Q: The target is PhnH, a phosphonate C-P lyase system protein from Alphaproteobacteria: MDIGLDGGFADPVLQAQGSFRAIMDALANPGTPRQLVTPPSLHSSLPPGLASILLTLADHDTGLWLDDTLRADAGVLDFVNFHTGAGVVQEPGRAVFAFATGAAHLPRLDQFNLGTQEYPDRSTTIVLAVPALTGGERLITRGPGIKGHGHISPIGLLRDFVAQWSANRDLFPRGIDLLLVADGEVMGLPRSTRIEEGH

The starting binder is a nanobody: QVKLEESGGGLVQAGGSLRLSCAASGRTDRIILMGWFRQTPGKERELVAAIRLRGGITHYADSVKGRFTISRDNAKSTVYLQMNSLKPEDTAVYYCAAATPSLSDLYWGPGTQVTVSS

Predicted complex (target, then binder):
Amino acid sequence: MDIGLDGGFADPVLQAQGSFRAIMDALANPGTPRQLVTPPSLHSSLPPGLASILLTLADHDTGLWLDDTLRADAGVLDFVNFHTGAGVVQEPGRAVFAFATGAAHLPRLDQFNLGTQEYPDRSTTIVLAVPALTGGERLITRGPGIKGHGHISPIGLLRDFVAQWSANRDLFPRGIDLLLVADGEVMGLPRSTRIEEGH
Amino acid sequence: QVKLEESGGGLVQAGGSLRLSCAASGRTDRIILMGWFRQTPGKERELVAAIRLRGGITHYADSVKGRFTISRDNAKSTVYLQMNSLKPEDTAVYYCAAATPSLSDLYWGPGTQVTVSS
Repeated sequence: MDIGLDGGFADPVLQAQGSFRAIMDALANPGTPRQLVTPPSLHSSLPPGLASILLTLADHDTGLWLDDTLRADAGVLDFVNFHTGAGVVQEPGRAVFAFATGAAHLPRLDQFNLGTQEYPDRSTTIVLAVPALTGGERLITRGPGIKGHGHISPIGLLRDFVAQWSANRDLFPRGIDLLLVADGEVMGLPRSTRIEEGH
Repeated sequence: QVKLEESGGGLVQAGGSLRLSCAASGRTDRIILMGWFRQTPGKERELVAAIRLRGGITHYADSVKGRFTISRDNAKSTVYLQMNSLKPEDTAVYYCAAATPSLSDLYWGPGTQVTVSS
């Protein structure tokens, strides 16, 4: 194996299985962090948690949008091609999955594929690396998969996040979904989740 | 747009076997993951087993490894959960779930009761 292409799962069957669990659990229980199985970090700007999700979900039929940091890294592009065969798209609106290394590198949510009323599932899932899933300002969550209400407190969300998310929620059943990733964990925020500022 | 229907639940004695089926209908061409969750009253739904439809990669909860097998029908969007060596602790409502790339929805079946008596 070429040293520039190292960084896949060491045991692909077992480690992909662990990441499947985390992703499915994050979808079923929005706002609750779940532990990923991550590949070793090698010579690239791709965080291991993003690599884990990419290795688990992407294939040659998948259009990926990558932020400017990731697109500029030939090692990342080689990794994507070698392990998944997925095509990299330049326009956010064409993405099935979008990967960003930080909120500063992510366009506004409404620039991605929002789906249609007829085909709302033809939309982008954004995978965003953040510094931490807890320790930030408290946000209140409601919706499917949440008993009563819950709270989240990620650090490093997008500028004007609550407003952008409210606008995304108003598009329901259209819109995008968000996976937040930090320190080998993933938290799901599907479009059906209502998010409000907390006290 | 995706409808899931489970079958195969019921009452079984400890040590017995059941096979659950989940048939997906509607816009099934966009499903990337299917799986089985179970829920007991007052608890969070627990992922039991999952399969990535492309490549056939499977996942199992530790509590069911070696006893349960998830599989798929290559010709249809149907998955199965073969449950062997059943224990009273496996008693739950079992839900089939499917995810599309958007992750906007986990599509859920109505659930099927599995009861394991001692």

Where does it sit?

A: With each chain numbered sequentially, it covers a largely hydrophobic helical face at target F20, M24, L27 and A28, while CDR3 reaches target D121, T125 and D177. None of these binders has been made or tested; structures and binding effects alike are predictions.

Q: The first round makes H59D and P101R. Binder H59 contacts target Q17, F20 and R21; binder P101 rests on target V96 and F97 and hydrogen-bonds to T125. Is predicted affinity enhanced over the start?

A: Yes, enhanced, making this the current lead. Binder D59 lies against target Q17 and R21, while R101 only grazes target V96 and F97. An acid may suit the positive R21, but neither change is isolated.

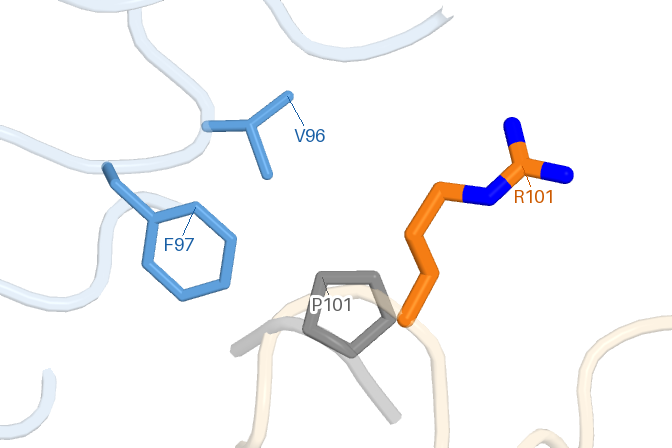
P101R beside target V96 and F97, with the old side chain gray, the new one orange and target residues blue. Here and below, any dashes link polar atoms that lie close in one sampled model; the discussion ignores those that don't recur across predictions.

Q: In CDR3, D105 hydrogen-bonds to target S192. Is D105N likely to harm binding?

A: No, likely neutral, so the lead stays. The asparagine brushes target F172, D177, R191 and S192. A similarly sized amide seems a tolerable substitute.

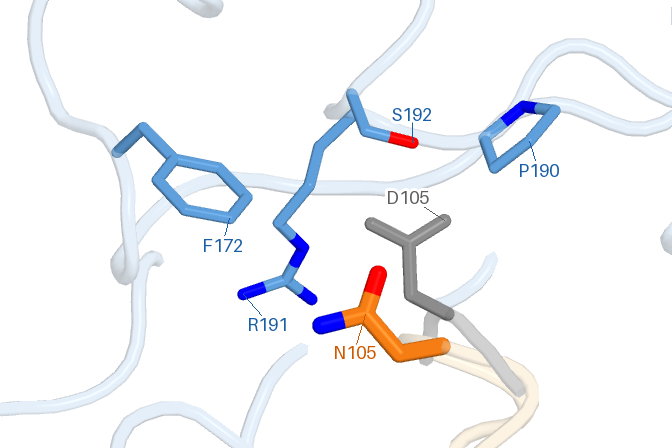
D105N near target F172, P190, R191 and S192.

Q: CDR3's L106 rests on target L27 and A28, while its neighbor Y107 has no steady contact. Briefly: L106E with Y107N, and binding?

A: Predicted to impair it greatly, and both are dropped. No reliable pose emerges. A charge against that hydrophobic patch is a plausible cause, though Y107N may contribute.

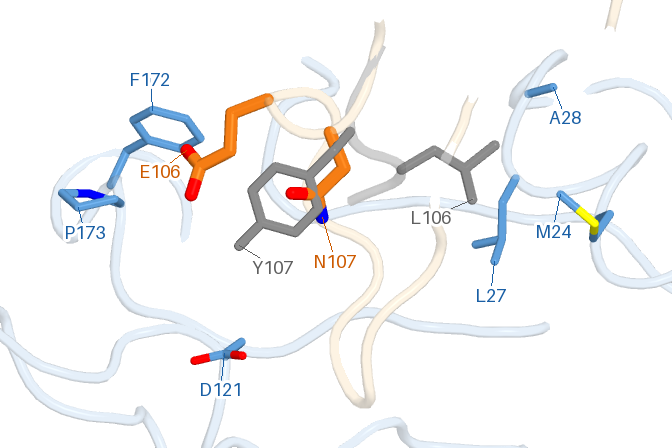
L106E and Y107N laid onto the earlier pose, near target M24, L27, A28 and D121.

Q: Next come I51W and D105H. CDR2's I51 grazes target F20, and binder D105 bonds to target S192. Does modelled affinity rise over the current lead?

A: No, it falls, and neither is kept. The placement is uncertain, so contacts cannot say which larger side chain is responsible.

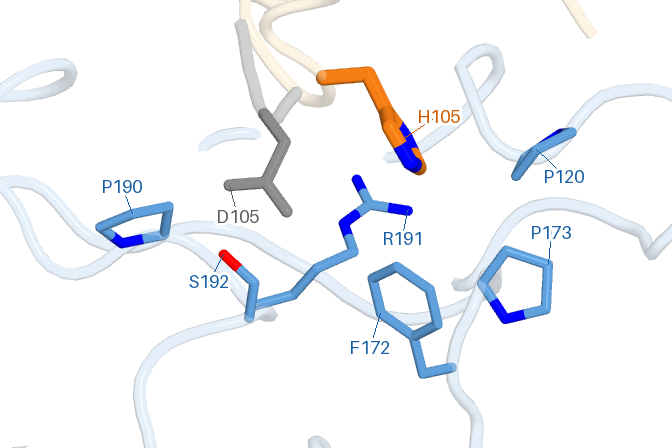
D105H near target F172, P190, R191 and S192.

Q: CDR1's R30 forms a salt bridge with target D121 but sits near the like-charged R122. CDR3's S102 contacts target D121 and T125. Is R30F with S102T likely to be harmful?

A: No, likely neutral; the lead is unchanged. F30 leans on target R122, and T102 contacts target D121, R122, S123 and T125. Relief from repulsion may offset the lost bridge, or the two changes may cancel.

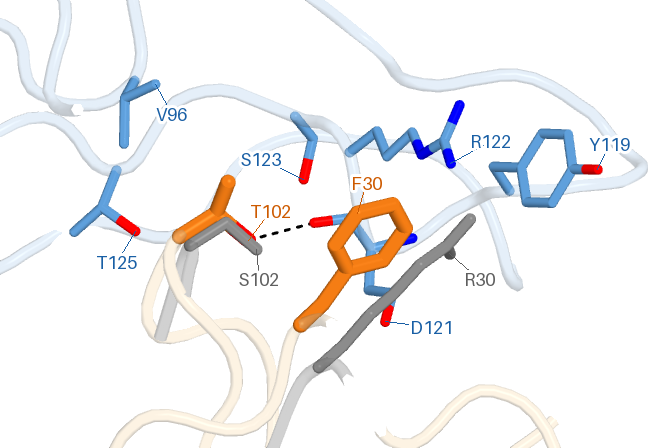
R30F and S102T near target D121, R122, S123 and T125.

Q: With binder R30 still beside target D121 and R122, and I51 skimming target F20, what do R30Y and I51T do to binding?

A: They are predicted to improve it, and both carry forward. Y30 lies against target D121 and R122, T51 makes no steady contact, and CDR3 gains backbone hydrogen bonds to target T125 and D177. Tyrosine may fit this mixed-charge loop without repulsion, but its share is not isolated.

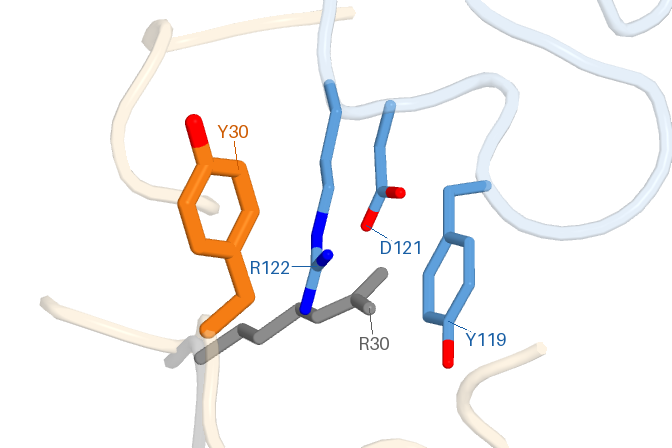
R30Y beside target Y119, D121 and R122.

Q: Binder D59 now forms a salt bridge with target R21, and D105 contacts target D177, P190 and S192. Do D59H and D105K enhance predicted affinity?

A: No, it is sharply diminished, so the lead stands. The histidine contacts target Q17 and R21, the lysine finds no steady partner, and the pose shifts, losing binder E44's bridge to target R34. Removing acids near target R21 and R191 probably worsens the charge match.

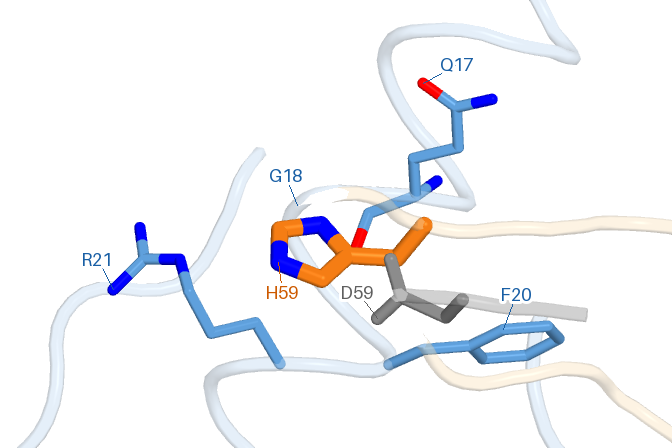
D59H beside target Q17, F20 and R21.

Q: CDR3's T100 sits against target D121. Is T100N likely to hurt binding?

A: Yes, likely harmful, and it is discarded. N100 adds a hydrogen bond to target D121, but binder L103 and D105 lose their backbone bonds to target T125 and D177. The local gain seems to disturb the loop's seating.

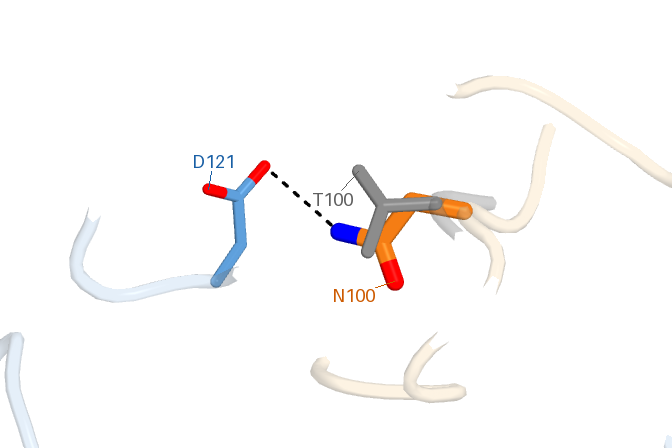
T100N beside target D121.

Q: Binder L106 now nestles against target M24, L27 and A28. Briefly: L106S and binding?

A: Expected to impair it severely, so leucine stays. The complex cannot be modelled with confidence. Small, polar serine presumably leaves the hydrophobic patch uncovered.

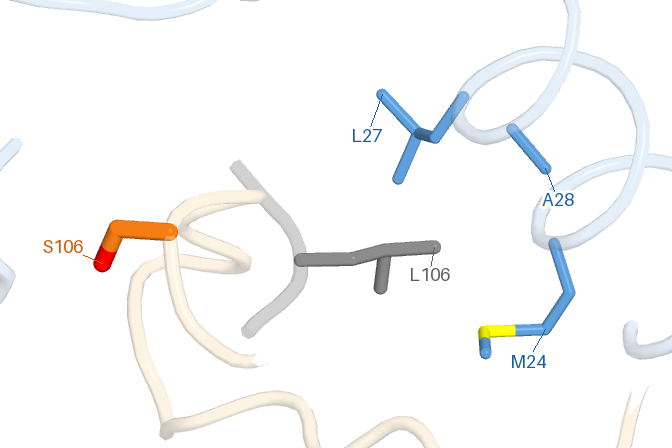
L106S laid onto the earlier pose, beside target M24, L27 and A28.

Q: CDR1's L33 covers target F20 and M24. Does L33R show higher computed affinity than the current lead?

A: No, far lower, and it is set aside. There is no dependable pose, but a long, charged side chain probably suits these nonpolar residues poorly.

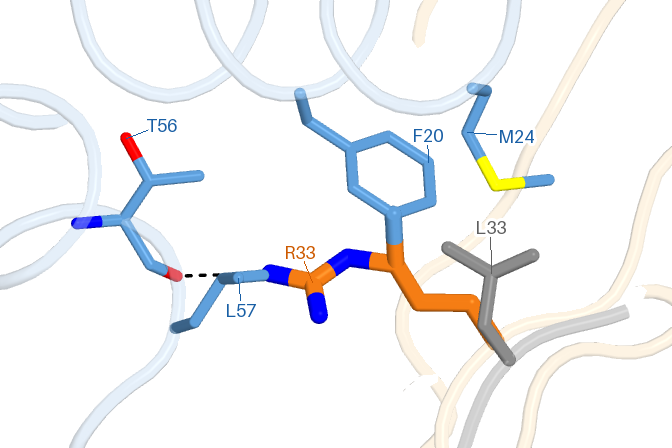
L33R near target F20, M24, T56 and L57.

Q: L33K replaces that same leucine over target F20 and M24. Is it likely to be harmful?

A: Yes, likely very harmful, and L33 remains. Again the binder has no trustworthy placement. Lysine's hydrocarbon stem apparently cannot make up for its charged tip.

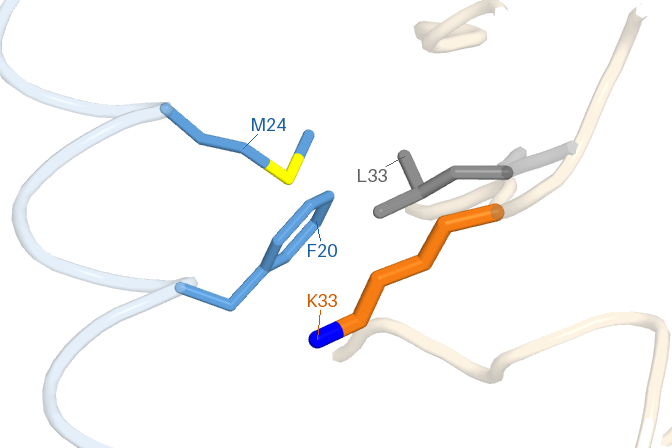
L33K beside target F20 and M24.

Q: Back to binder L106, against target M24, L27 and A28. What does L106Y do to binding?

A: A large loss is predicted, leaving the lead as it is. The pose is unresolved, though the ring may be too bulky. Together with serine's result, this suggests that size matters as well as hydrophobicity.

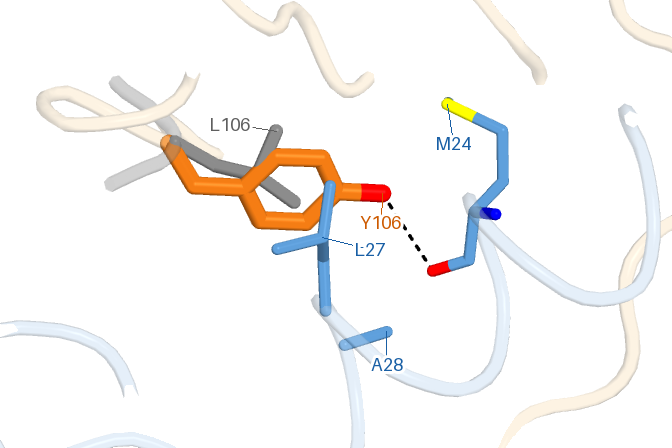
L106Y beside target M24, L27 and A28.

Q: This round pairs L33G with D105F. The leucine touches target F20 and M24, the aspartate target D177, P190 and S192. Is predicted affinity enhanced?

A: No, diminished, and neither is retained. G33 scarcely reaches target F20, and F105 has no steady contact. Lost packing, lost hydrogen bonds or both could explain it.

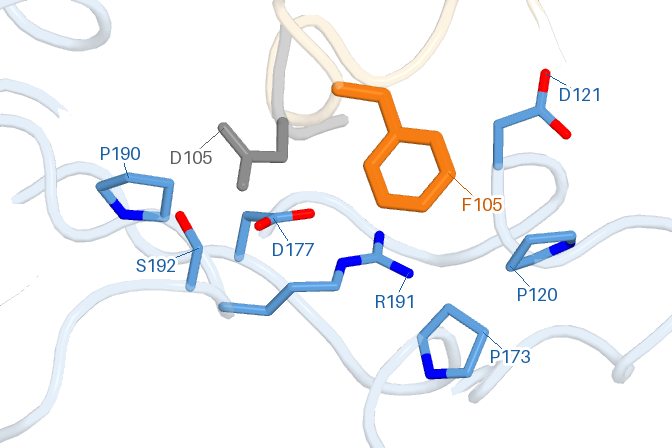
D105F near target D177, P190, R191 and S192.

Q: CDR2's R52 lies on target F20 and hydrogen-bonds to the backbone of target T56. Is R52H likely to harm binding?

A: No, likely beneficial, and it joins the current lead. H52 has no steady contact, while binder D105 gains one with target R191. A shorter residue may be easier to accommodate, but the contacts explain little.

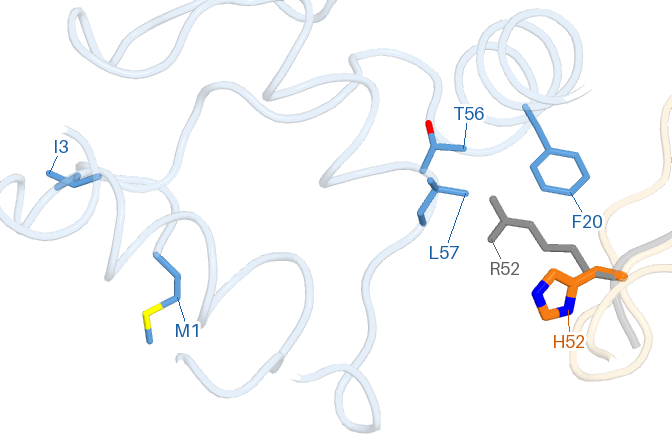
R52H near target F20, T56 and L57.

Q: Binder S102 now hydrogen-bonds to target D121, S123 and T125. Briefly: S102T alone, and binding?

A: Predicted to impair it greatly, so serine stays. T102 keeps the bonds to target D121 and T125 and touches V96, but loses S123, and binder L106 leaves target M24. The extra methyl may displace the loop. Since the earlier pairing with R30F is about neutral, the cost may depend on the surrounding sequence.

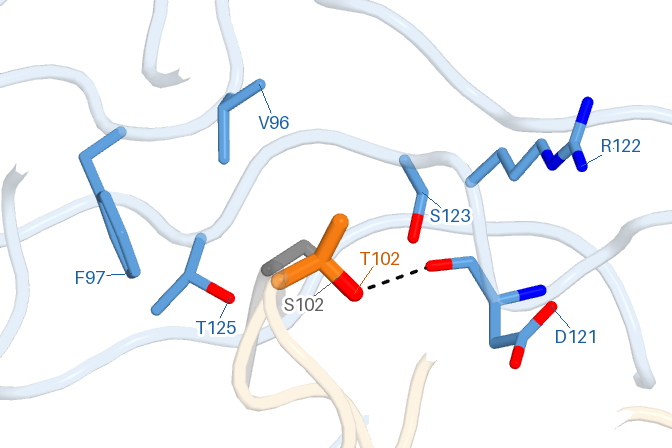
S102T near target V96, D121, S123 and T125.

Q: Binder T51 has no steady target contact. Does T51L enhance modelled affinity over the current lead?

A: Yes, enhanced, and it is kept. L51 also lacks steady contact, but neighboring H52 now meets target F20, while binder Y60 loses a backbone bond to target R21. The benefit may be indirect, through the shape of CDR2.

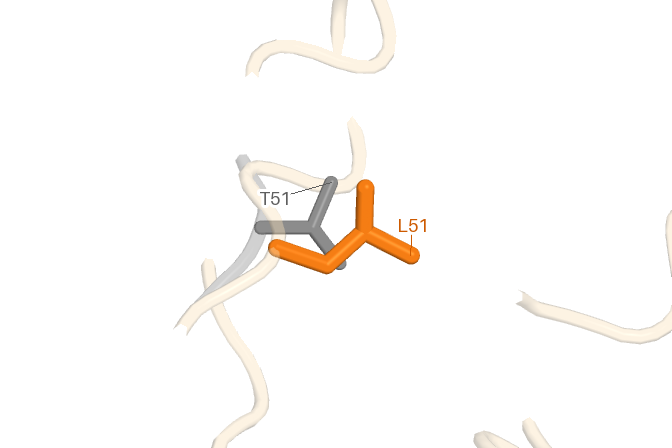
T51L, with no target residue close enough to be drawn.

Q: Which design is best overall?

A: The one carrying R30Y, I51L, R52H, H59D and P101R, which has a confidently modelled interface and is predicted to bind far better than the start: QVKLEESGGGLVQAGGSLRLSCAASGRTDYIILMGWFRQTPGKERELVAALHLRGGITDYADSVKGRFTISRDNAKSTVYLQMNSLKPEDTAVYYCAAATRSLSDLYWGPGTQVTVSS

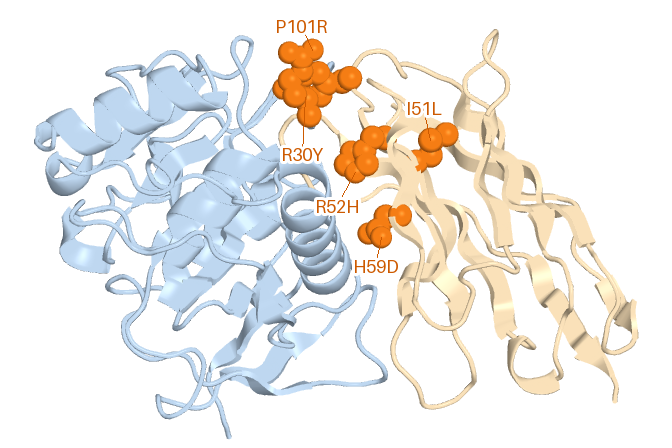
The whole final complex, with the target pale blue, the binder pale orange and the changed side chains as orange spheres.

Q: What does this target want from a binder?

A: The predictions favor medium-sized hydrophobic side chains on the helical face: binder L33 on target F20 and M24, and binder L106 on target M24, L27 and A28. Binder F37, L103 and W108 extend that packing, though no round varies them.

Around this core, they favor an acid at binder 59 facing target R21 and a tyrosine at binder 30 against target D121 and R122, although each arrives with a second change. In CDR2, leucine is preferred to threonine at 51, and histidine to arginine at 52. In CDR3, they favor small polar residues, T100, S102 and D105, with the backbone bonded to target T125 and D177; asparagine also appears tolerable at 105.

They argue against positive charge at binder 33, against shrinking or enlarging L106 to a more polar residue and, less certainly, against bulky or positive residues at binder 105. They also disfavor gaining one local contact at the expense of CDR3's existing hydrogen bonds.